# Substitutions in a minibinder against Pseudomonas chorismate–pyruvate lyase

Target, chorismate–pyruvate lyase: MNQASFTLWQAIEQLAQQAPLTKAKIEQTLGSPLQLDKQDEHRARWVGGDVALLDNVRIAQIGFTVLSKEQASGQGTVGLFLSGACIGREELQARYGELQLVSAPRGRSLHESSVWESTRPWGQLRFAFKQNNPECLHSVSLVTAAPALPDEI

Starting minibinder, 63 residues: MWEDFSEEQKKKITEAFDRVEEKYGPVFVTFDQVVRFFKRNPEFFNESPEKVEEAIRDFIDRQ

This is the structural model for those sequences.
């Protein structure tokens, strides 16, 4: 069992301090190996976890995606998919200040999410709440040097 | 457009989204990406859930 000696908040801070992120920095910071999941001419994706944190929070999965043109710089998006203790939006606002809603569910699936964002000097910190469990944080992402959350179509 | 799909097709799109989103999460996959996949690849309405999931994953990785 991977048991970290840090909280989710410490993990976020440590990852942010390591920007620009690489596979190796994420592995060292979170104490979890990352395995290549998929690679093509446009991007590489790595997955890792499971990591137990302090305060009864667990990172069930780590996702790391790097665009091919940014791979040498180590810039990309890391996502932390959570389980365990329920973290509410109010606690996030207390820690990070006012959050901006940047994506909203449109009633087509209970697995759609509201995505709330805090702009940081290093990029964007995003918090997702799925409609099937809307009161508890589902995932956190650090978006470094990448474009803002895409407007798909 | 989402509105142009039949109710049976909408159900399949939703189920496909739910399966893929569970693995990738909301930062890496959105509902509209899955709608676009089926718009461009309508033959997948007749494929197994496992083939659909794999094809959606490849499609998203190319976006």

The site spans several target strands and their adjoining loops. Binder helices 1 and 2 meet the target loop bearing R106, R108, S109, H111 and E112. The binder loop between those helices lies across the strands near target S113, A128 and S141, while helix 4 approaches target K38 and R43.

Every structure here is a prediction, and every statement about binding is inferred from those structures without measurement. Each candidate is compared with the parent sequence, the best design so far, and its substitutions carry forward only if it does better.

## 1. W2R+D18F+R36M+R57D

These substitutions are predicted to weaken binding, and the candidate has no reliable placement. In the parent, W2 rests against target R108 and D18 hydrogen-bonds to target S109. R2 would bring a like charge to the former, and F18 cannot form that side-chain bond. Either could outweigh removing R57's positive charge from beside target K38. R36 has no steady target contact to lose.

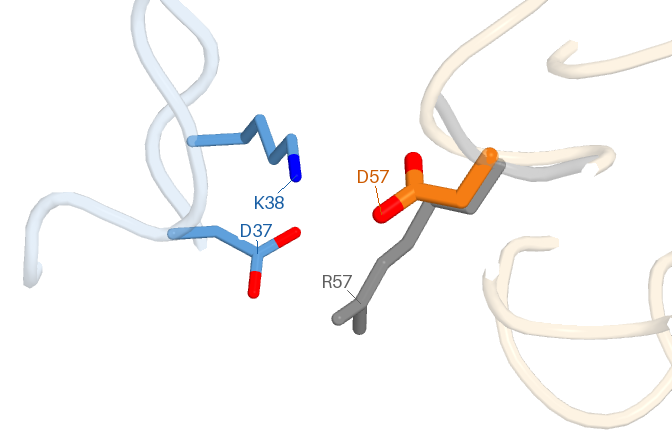
R57D near target D37 and K38, overlaid on the parent's pose, with the old side chain gray, the new one orange and target residues blue. Throughout, dashed lines are the polar contacts of just the one model drawn; the description keeps to bonds found in a majority of the models.

## 2. W2Y+R36K+D61E+R62N

Predicted affinity is lower for this combination. Y2 offers a smaller ring than the tryptophan that meets target R108. At the end of helix 4, D61 has a backbone hydrogen bond to target R43, and R62 only grazes the target. The candidate's position is uncertain, so the contacts identify no single cause.

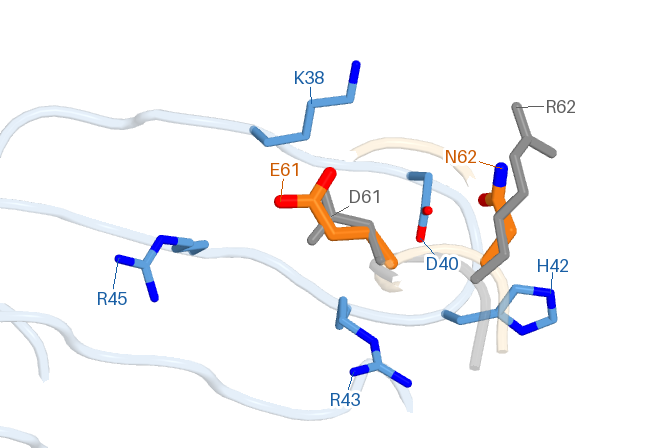
D61E+R62N, superimposed on the parent's pose, near target D40, H42 and R43.

## 3. D18Y+F28M+F31Y+D58N

The modelled interface deteriorates with this set, leaving no dependable pose. All the changes fall at contacts: D18 bonds to target S109, F28 touches target T77, F31 lies along the target's R108 loop, and D58 pairs with target K38. Removing the acids may cost useful polar contacts, but no substitution is isolated.

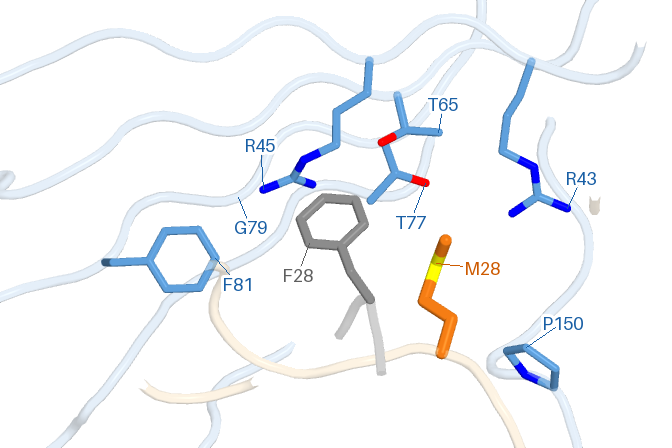
F28M, overlaid on the parent's pose, near target R43, T77 and F81.

## 4. F17Y

F17Y leaves predicted affinity about the same, and the parent sequence stays. On helix 1, either ring sits against target S109, H111 and E112, so the added hydroxyl seems tolerated without contributing. Elsewhere, binder D58 comes close to the like-charged target D40.

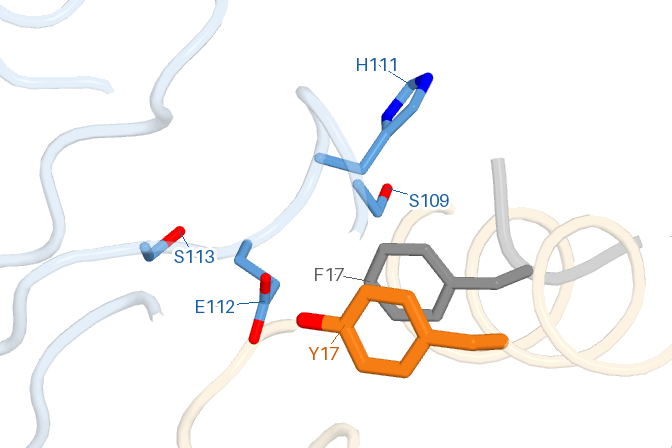
F17Y beside target S109, H111 and E112.

## 5. V27T

The predicted effect of V27T is negative. The parent's loop valine contacts target S141, whereas the candidate cannot be placed with confidence. Threonine swaps a methyl for a hydroxyl, which may be costly if it finds no partner on so short a side chain.

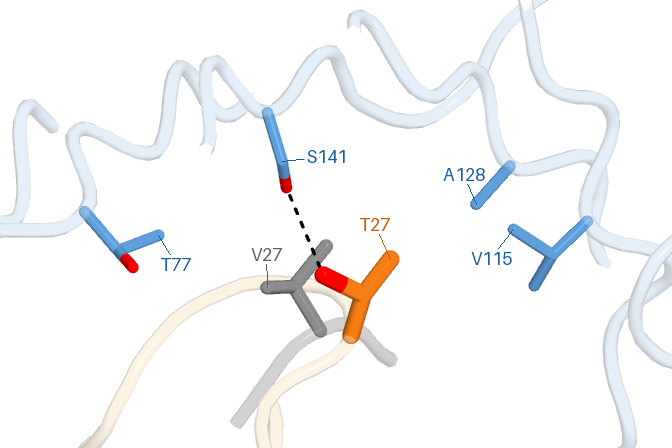
V27T with target V115, A128 and S141.

## 6. T14W

With T14W, the modelled interaction gets weaker and the pose becomes uncertain. T14, on helix 1, only skims target R108 and S109. A bulky indole may crowd this loop, which neighboring binder residues also contact.

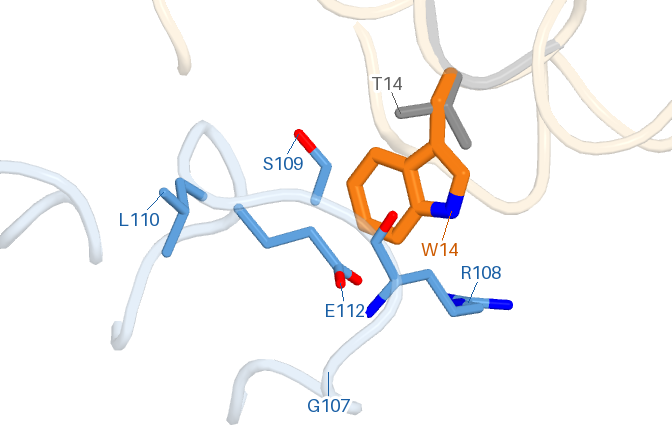
T14W, overlaid on the parent's pose, beside target R108 and S109.

## 7. Y24H

Y24H lowers predicted affinity, and no clear binding arrangement emerges. The parent's Y24 makes only marginal contact with target R45, too little to explain the result. Its larger ring might help shape the binder's loop.

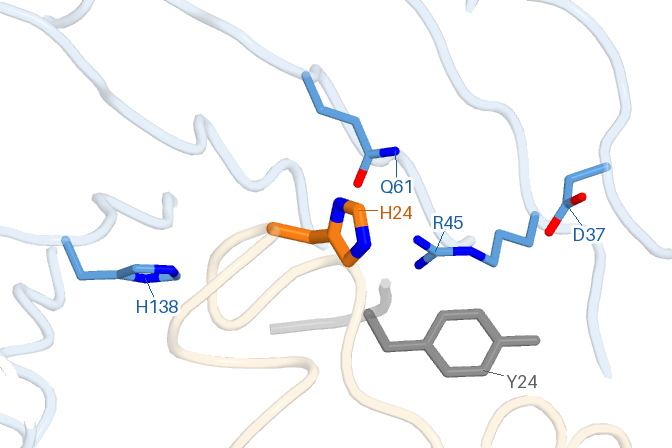
Y24H, superimposed on the parent's pose, near target D37, R45 and Q61.

## 8. F17N+D32E+D61E+R62N

Together these are predicted to weaken binding, with no trustworthy pose. N17 gives up the ring against target S109, H111 and E112, and E32 lengthens the acid that pairs with target R106 and R108. D61E+R62N also appears in candidate 2, but always with other changes, so its share remains unknown.

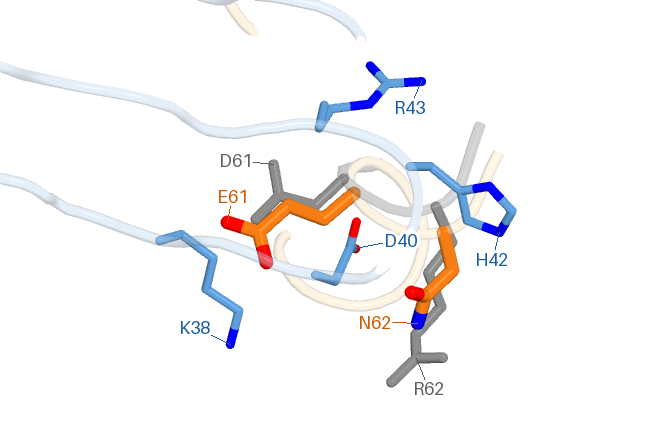
D61E+R62N, overlaid on the parent's pose, with target K38, D40, H42 and R43.

## 9. R57Y

The modelled interface improves with R57Y, which enters the parent sequence. On helix 4, R57 holds a positive charge close to target K38. Y57 instead lies against target K38 and R43, forming hydrogen bonds with R43, including a backbone one. The gain plausibly combines relief of repulsion with an aromatic surface suited to long basic side chains.

Elsewhere, binder E22 gains a salt bridge to target K130, and binder Y24 and F28 reach target K38 and R43, respectively.

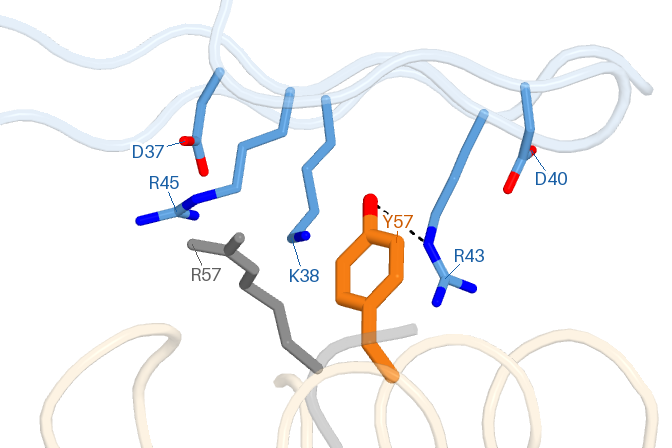
R57Y among target K38, D40 and R43.

## 10. E21A

Predicted affinity is higher with E21A, and it carries forward. The helix 1 glutamate loses its salt bridge to target K130, and alanine merely brushes target H111. However, binder E22 already pairs with K130 and now adds a hydrogen bond to H111, while binder V27 gains contact with target S141. The second acid may have been redundant, its removal letting E22 settle better.

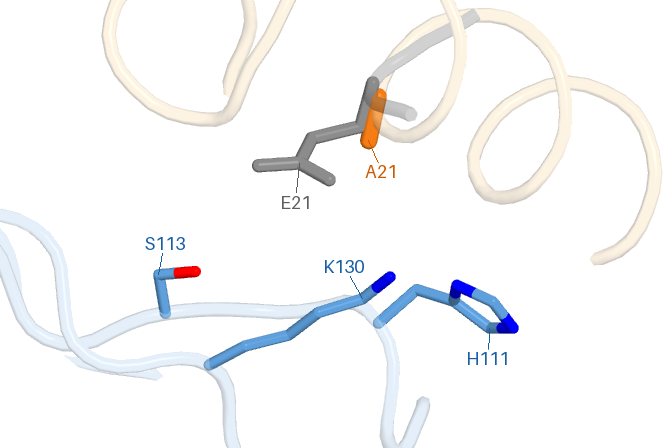
E21A near target H111, S113 and K130.

## 11. G25L+V27E+F31Y+V35L

The modelled interaction gets stronger, making this combination the parent sequence. Where G25 scarcely reaches target F81, L25 fits against target G79, F81 and S141. E27 trades valine's nonpolar contacts for a salt bridge to target R126 and a hydrogen bond to target S141, with a reach and charge that the earlier threonine lacks. Y31 adds target S109 to its contacts with R108 and E112, while L35 has no steady partner.

Binder P26 also gains target V115, although binder Y57 loses its hydrogen bonds to target R43 and Y24 leaves target K38. Better filling and charge pairing along the loop are plausible reasons for the gain, but no substitution can be credited alone.

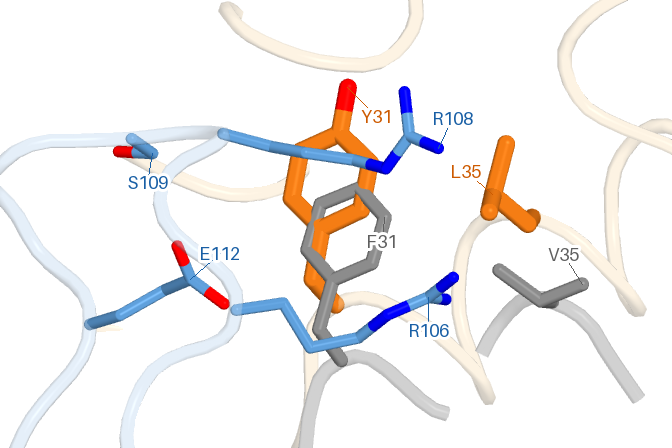
F31Y+V35L near target R106, R108, S109 and E112.

## 12. Y24A

Y24A makes predicted affinity much lower, and the binder loses its well-defined placement. In this parent, Y24 rests against target R45, and alanine removes that ring altogether. Taken with Y24H, this suggests that a large aromatic side chain supports the interface, the loop's shape or both.

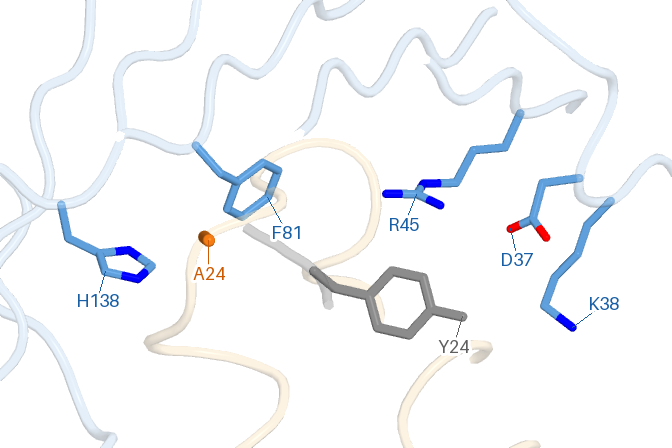
Y24A, overlaid on the parent's pose, near target K38, R45 and F81.

## 13. F17L+D18S+F28M+E54I

The predicted effect of this set is strongly negative, and its pose is unresolved. It removes the F17 ring from the target's H111 loop and the F28 ring from target R43. It also shortens D18, which bonds to target S109, and eliminates E54's salt bridge to target K38. The losses may add up, though their shares are unknown.

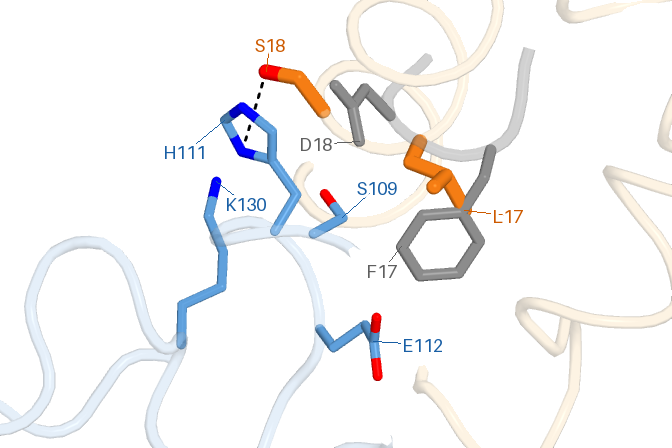
F17L+D18S beside target S109, H111 and E112.

## 14. L25M

The modelled interface deteriorates sharply with L25M. Methionine keeps leucine's contact with target F81 but loses G79 and S141. Beyond this position, binder E22 loses its salt bridge to target K130, P26 leaves target V115, and Y31 leaves target S109. Leucine's branched shape probably seats the loop in a way that an unbranched chain does not.

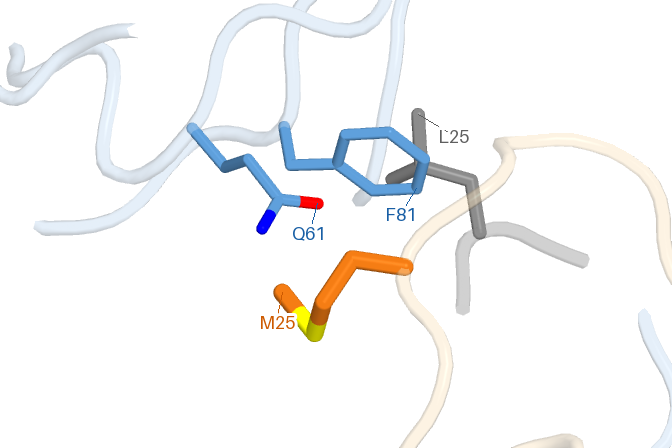
L25M near target Q61 and F81, with the parent binder overlaid on the candidate's pose.

## 15. W2Y+E27Q+F28Y+Y31E

These substitutions are predicted to weaken binding greatly, and the binder shifts. Neutral Q27 loses the salt bridge to target R126 and the hydrogen bond to target S141. Y28 meets target V115 instead of R43. E31 pairs with target R108 but sits near the like-charged target E112, while Y2 keeps contact with R108.

Binder D58 and D61 gain salt bridges, but E22 loses its bonds to target H111 and K130. The new charge pairs apparently cannot offset the disruption around the binder's loop.

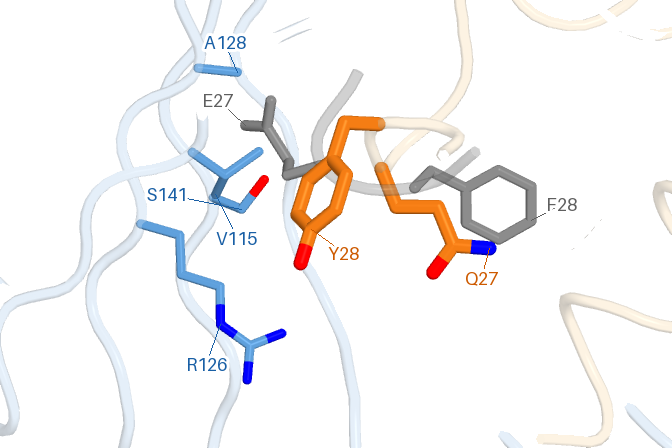
E27Q+F28Y near target V115, R126 and S141, with the parent binder overlaid on the candidate's pose.

## 16. W2Y+D18H+K23W+D61W

Predicted affinity is far lower for this combination. Y2 still meets target R108, but H18 hydrogen-bonds to target H111 in place of S109, and binder E22 loses its own bond to H111. W23 keeps a backbone bond to target Q61 and loses the one to target R45.

W61 spreads across the target from K38 to R45 and bonds to D40, giving up the salt bridge to R43. Binder D32, Y57 and D58 gain polar contacts too, so the contacts do not readily explain the large decline. Disturbance of helix 1 is one possibility.

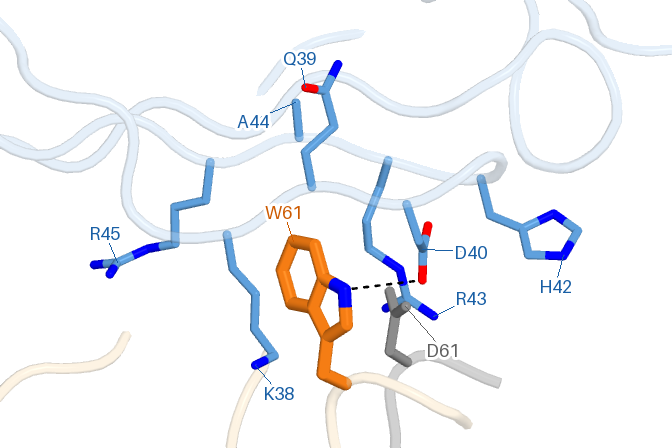
D61W among target K38, D40, R43 and R45.

## The final design and what the target favors

Candidate 11 is the best design overall. It carries E21A+G25L+V27E+F31Y+V35L+R57Y, with a confidently modelled interface and far higher predicted affinity than the start.

Final sequence: MWEDFSEEQKKKITEAFDRVAEKYLPEFVTYDQVLRFFKRNPEFFNESPEKVEEAIYDFIDRQ

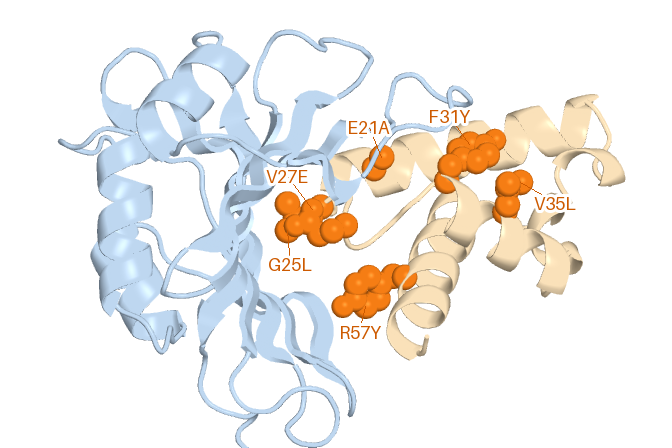
The final complex, with the target pale blue, the binder pale orange and side chains that differ from the start shown as orange spheres.

The predictions favor a closely fitted binder loop across the target strands: tyrosine at 24 against target R45, branched leucine at 25 against target F81, and P26 over target V115 and A128. Glutamate at 27 suits target R126 and S141, although its support comes from combined substitutions. Tyrosine at 57 is favored beside target K38, as is alanine at 21 when binder E22 serves target H111 and K130.

Around the target's R106–E112 loop, the best model uses aromatics at binder positions 2, 17 and 31, with either phenylalanine or tyrosine acceptable at 17. Binder D18 bonds to target S109, F28 meets target R43, and binder D32, E54 and D61 pair with target R106, K38 and R43, respectively. Apart from 17, these positions are not tested singly.

The predictions argue against tryptophan at 14, histidine or alanine at 24, methionine at 25, threonine at 27 and arginine at 57. They also favor preserving the fit of helix 1 and the following loop over adding contacts elsewhere.